Engineer: The binder covers a strand-and-loop surface of RCG51090, where a small hydrophobic patch lies among charged side chains.

The target sequence is MQGECPEPAGLLCAWQVLDLSHNELSFVPPDLPEALEELYLQANRISHVGPEAFLSTPHLRALSLRANRLHMTSIAAEAFRGLAHLRVVDTAENLEQVLIQLPRKGKEP

The starting minibinder is MKFKKKEAEIKDADGNKVLVTLIFFLYDDDGDQYIVKLIYKDKNGNLKEDYVFVNEDDDESFDFVLKMLEKELQ

How do they fit together?

Analyst: Every structure and binding effect here is a computer prediction, not a measurement. The binder's fourth strand pairs with the target backbone at V89, its helix covers target A62, V88 and Y40, and its acidic residues meet the target's arginines. Each mutant is compared with the incumbent, the best design so far.

Engineer: What does Y51H+V52H do?

Analyst: It is predicted to be deleterious. In the fourth strand, H51 rests against target A92, and H52 adds a hydrogen bond to target D90, which valine only touched. But binder K48 loses its salt bridge to target E93, so the new contacts may come at a neighbor's expense.

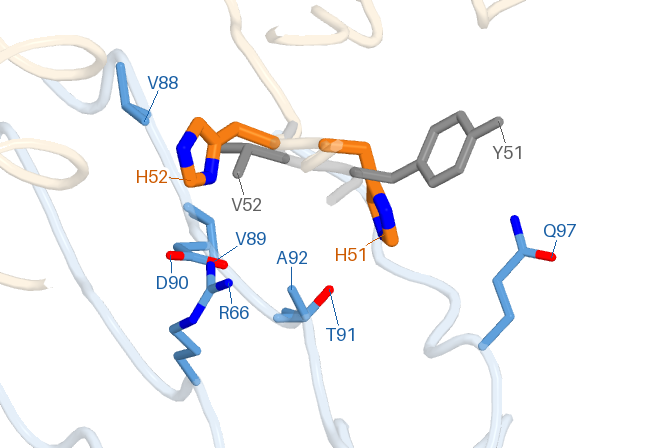
Y51H+V52H near target V88, D90 and A92, with old side chains gray, new ones orange and target residues blue. Each close-up shows one of several predicted models, with close polar atoms joined by dashes; the text goes by what most predictions agree on, which may be fewer bonds.

Engineer: And E60D+V65F?

Analyst: That is expected to hurt. On the helix, E60 forms salt bridges with target R61 and R87, while the shorter aspartate only grazes R87. F65 extends beyond target V88 to D90, but binder V54 loses V88 and binder D50 loses its bridge to target R66. Lost reach and added bulk could both matter.

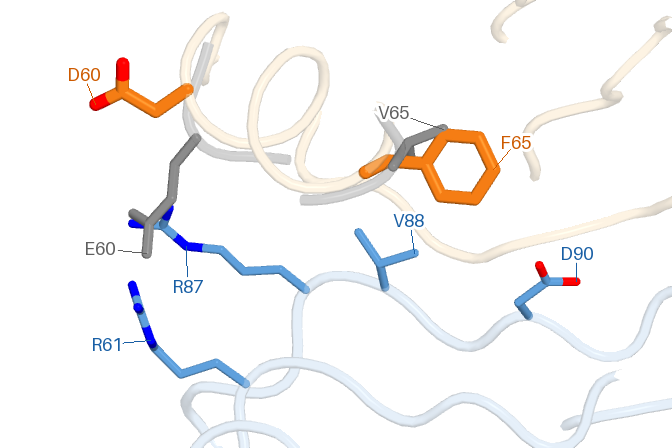
E60D+V65F with target R61, R87, V88 and D90.

Engineer: How does F53R+E72L fare?

Analyst: It is less likely to bind, by the model. R53 keeps the backbone hydrogen bond to target V89 and the contact with I100. L72 still touches target R66 and removes a negative charge near target E93. The contacts don't explain the decline, though arginine may suit I100 less well than a ring does.

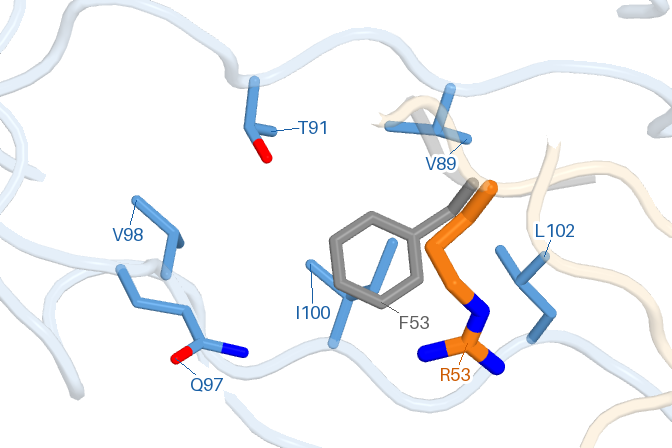
F53R beside target V89, V98 and I100.

Engineer: What about Q33Y+F53V?

Analyst: It is predicted to be strongly deleterious, and the model cannot place it reliably. In the incumbent, third-strand Q33 hydrogen-bonds to the backbone of target L102, and F53 lies against target I100. Tyrosine might crowd the first site, or valine underfill the second.

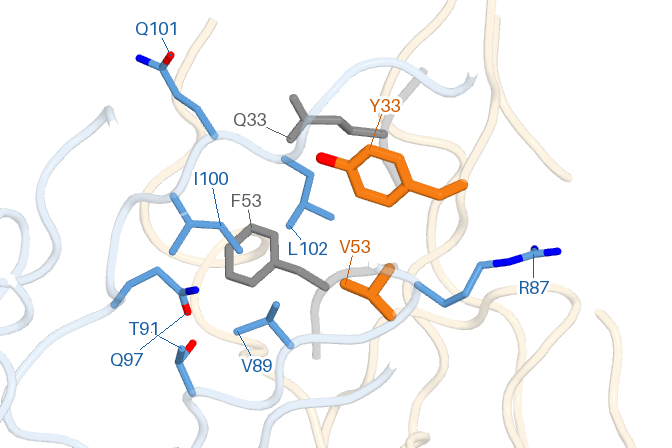
Q33Y+F53V overlaid on the incumbent's pose, near target I100 and L102.

Engineer: Suppose the helix takes K67Y+K71I.

Analyst: The model expects that to hurt badly and finds no dependable binding position. The binder's K67 and K71 form salt bridges with target E38 and D19, respectively. Neither replacement is charged, which suggests this acidic edge needs positive partners.

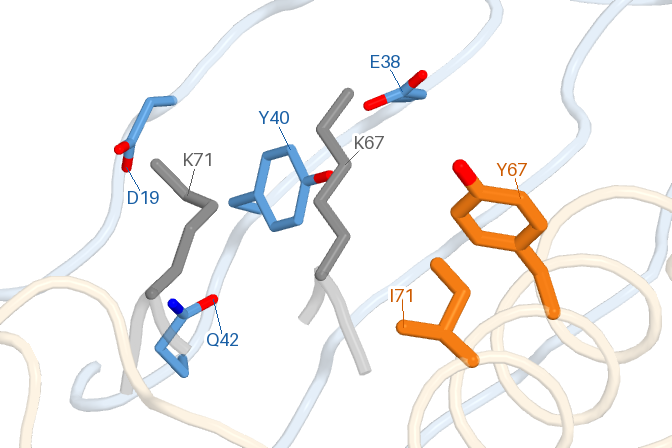
K67Y+K71I overlaid on the incumbent's pose, near target D19, E38 and Y40.

Engineer: What happens with F53Y+N55D?

Analyst: The pair is predicted to be neutral. Y53 keeps phenylalanine's contacts and adds a hydrogen bond to the backbone of target V98. In the following loop, D55 gives up asparagine's hydrogen bond to the backbone of target L86 but forms salt bridges with target R87 and K105. These exchanges may cancel, and the starting design remains the incumbent.

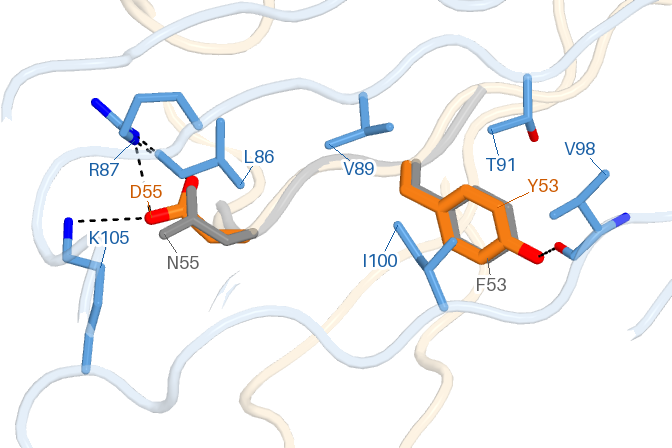
F53Y+N55D with target L86, R87, V98 and K105.

Engineer: And Q33V+F64L?

Analyst: This mutant is more likely to bind, by the model, and becomes the incumbent. V33 loses the hydrogen bond to target L102 and only brushes it. On the helix, L64 keeps phenylalanine's contacts with target R61, A62, R87 and V88 but no longer touches E38. Leucine may fit more comfortably beside that acid, though neither substitution can be credited alone.

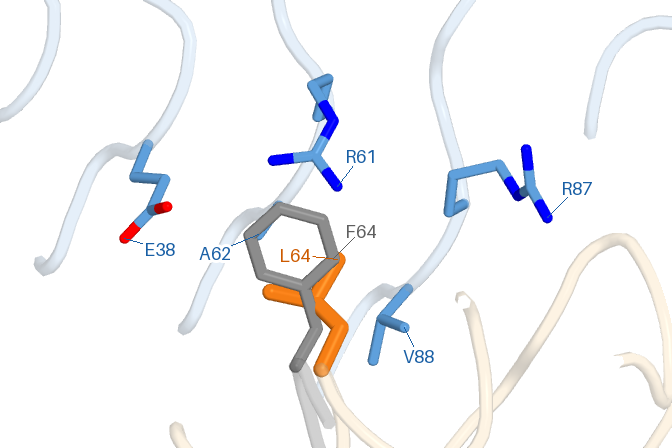
F64L among target E38, R61, A62, R87 and V88.

Engineer: From there, what does F53K+L64Q give?

Analyst: A strongly deleterious change is predicted. K53 stays against target I100 and adds hydrogen bonds to target T91 and the V98 backbone. Q64 keeps target A62 and V88 but loses R61 and R87. Polar groups now occupy two greasy sites, and the extra bonds probably cannot repay the cost of shedding water.

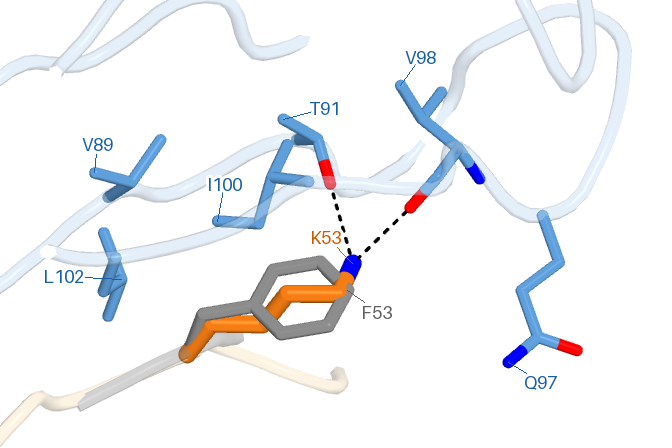
F53K with target T91, V98 and I100.

Engineer: How about F53Y+M68Q?

Analyst: It is expected to hurt severely, leaving no trustworthy model of the complex. The incumbent's F53 contacts target I100, and its helix residue M68 lies over target A62, S64 and V88. Since Y53 appears in a neutral mutant, suspicion falls on the polar glutamine, though the backgrounds differ.

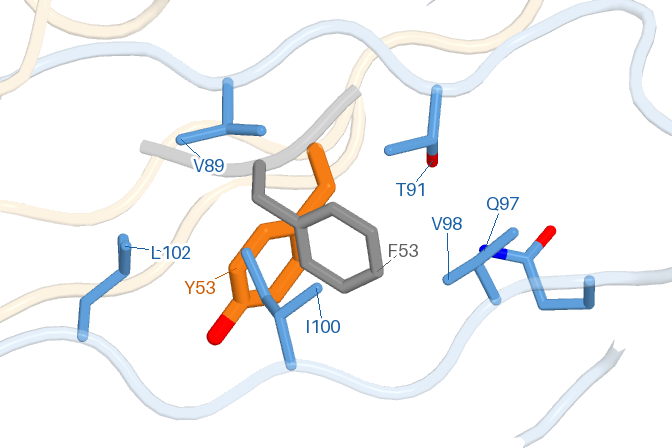
F53Y overlaid on the incumbent's pose, near target V89, V98 and I100.

Engineer: What is the prediction for L64Q+K71H?

Analyst: It is far less likely to bind, by the model, and its placement is uncertain. Glutamine again replaces the leucine covering target A62 and V88. Histidine, shorter than lysine and mostly uncharged, is unlikely to maintain the bridge to target D19. Both Q64 mutants fare badly, although each carries another substitution.

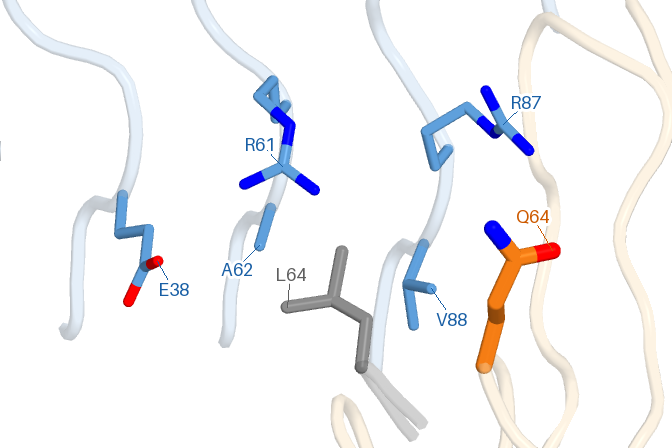
L64Q overlaid on the incumbent's pose, near target A62, R87 and V88.

Engineer: And M68I+E72Y?

Analyst: That is predicted to be highly deleterious, with no reliable docking arrangement. Branched isoleucine may be unable to follow methionine across target A62, S64 and V88. Tyrosine also replaces the glutamate beside target R66 with a bulky ring, so either could be responsible.

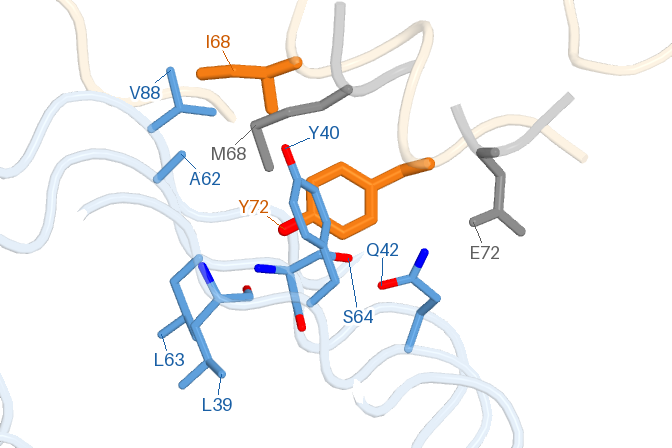
M68I+E72Y overlaid on the incumbent's pose, near target Y40, S64 and V88.

Engineer: What comes of Y51F+D58S?

Analyst: The predicted effect is neutral, so the incumbent stays. Like tyrosine, F51 only skims the target around A92. Loop residue S58 loses aspartate's salt bridge to target R87, which seems dispensable here, perhaps because binder E60 is also nearby.

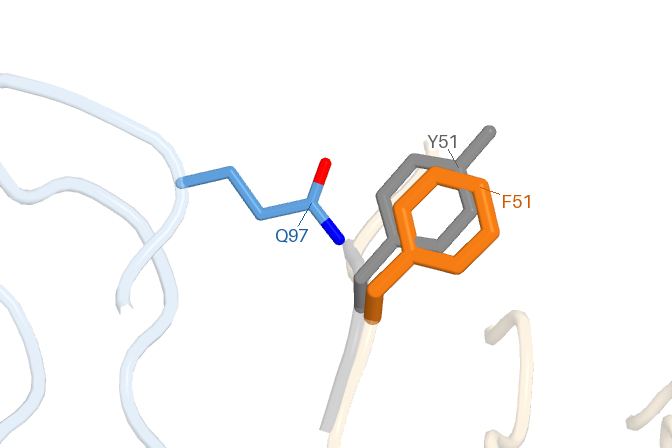
Y51F beside target Q97.

Engineer: How does Y51N+N55D compare?

Analyst: It is predicted to be beneficial and takes over as incumbent. N51, like tyrosine, makes only glancing contact. D55 keeps the backbone hydrogen bond to target R87, adds a salt bridge to it and touches target L102. Binder F53 gains target V98 and L99, and binder Y27 also reaches L99. The smaller N51 may let that target loop approach. N55D also appears in a neutral mutant, so its bridge may not be the whole explanation.

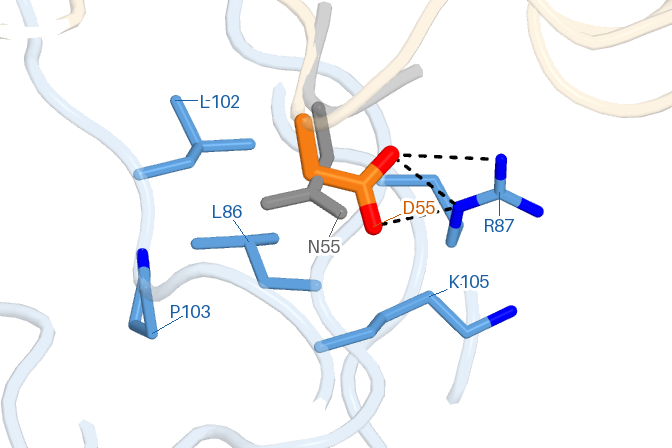
N55D with target R87, L102 and P103.

Engineer: What about M68L+K71R?

Analyst: The model expects no real change, and neither substitution is kept. R71 preserves lysine's bridge to target D19 and its contact with Y40. L68 keeps target Y40 but loses methionine's reach to A62, S64 and V88. The contacts don't show why that loss is tolerated.

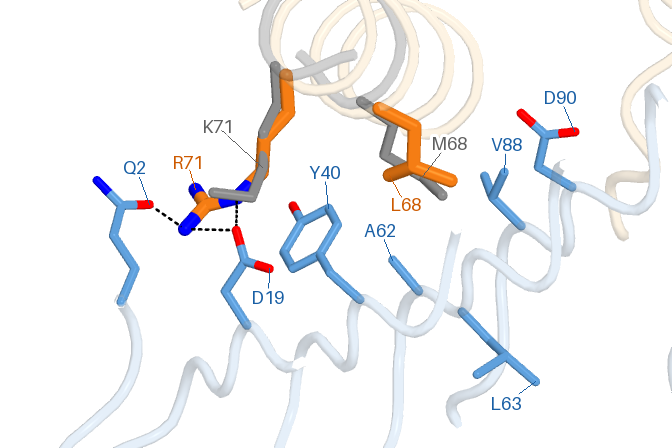
M68L+K71R with target D19, Y40, A62 and V88.

Engineer: And K2L+M68L?

Analyst: This pair is expected to hurt. Binder position 2, in a loop, has no lasting target contact as either residue. L68 again retains only target Y40, and binder Y27 and F53 lose target L99. Arginine may have compensated for L68 in the previous mutant, or K2L may act indirectly.

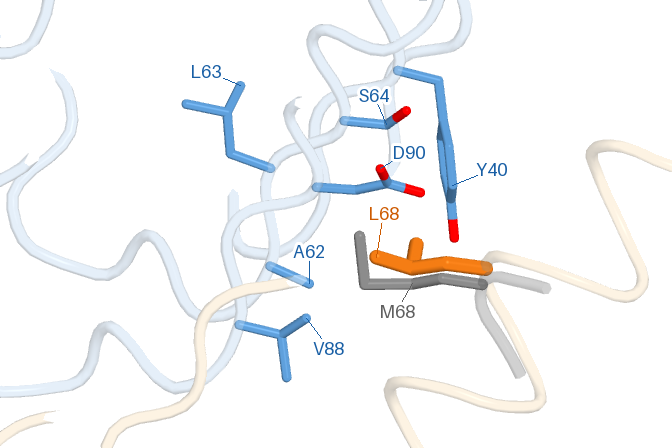
M68L near target Y40, A62, S64 and V88.

Engineer: What does Y34T+D50W do?

Analyst: By the model, it is much less likely to bind. In the third strand, T34 loses tyrosine's faint contact with target R104. In the fourth, W50 touches target R66 and hydrogen-bonds to D90, but aspartate's salt bridge to R66 is gone, as is binder K48's bridge to target E93. A large ring probably suits this charged patch poorly.

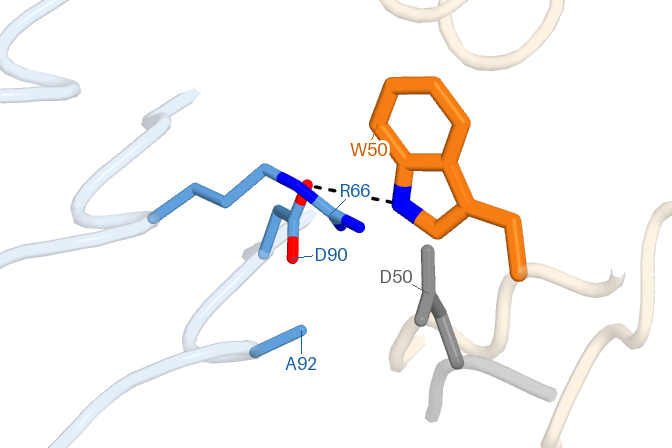
D50W with target R66, D90 and A92.

Engineer: Which design comes out best overall?

Analyst: The one carrying Q33V+Y51N+N55D+F64L. It is predicted to bind far better than the start, with a confidently modelled interface.

Its sequence is MKFKKKEAEIKDADGNKVLVTLIFFLYDDDGDVYIVKLIYKDKNGNLKEDNVFVDEDDDESFDLVLKMLEKELQ

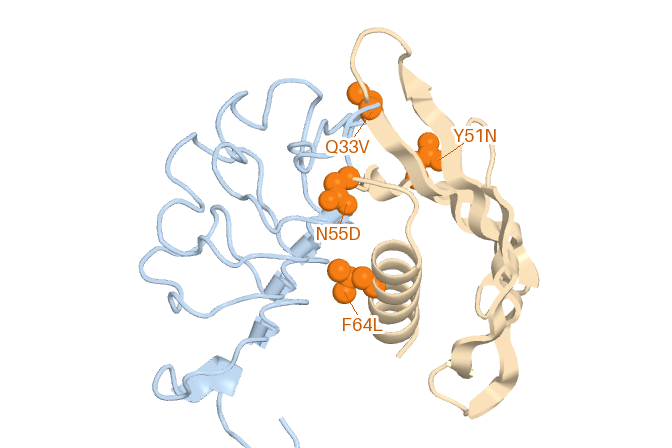
The final complex, with the target pale blue, the binder pale orange and side chains that differ from the start as orange spheres.

Engineer: What does this target want from a binder?

Analyst: The predictions favor a paired strand and a hydrophobic center ringed by complementary charges, although paired substitutions leave individual contributions uncertain. Binder 53 pairs with the backbone of target V89 and does best as an aromatic against I100. Binder V54, L64, V65 and M68 cover target V88, with methionine the safest choice at 68.

Around them, the model favors binder acids at 55 and 60 for target R87 and R61, at 50 for target R66, and at 32 for target R104. Binder K48 and K67 meet target E93 and E38, while lysine or arginine at 71 serves target D19. Small side chains at binder 33 and 51 accompany the predicted gains.

The predictions argue against glutamine at binder 64 or 68, positive charge at 53, bulky rings at 50 or 65, and removing the helix's positive charges. Extra hydrogen bonds are no guarantee of better predicted binding when they cost hydrophobic contact or a salt bridge.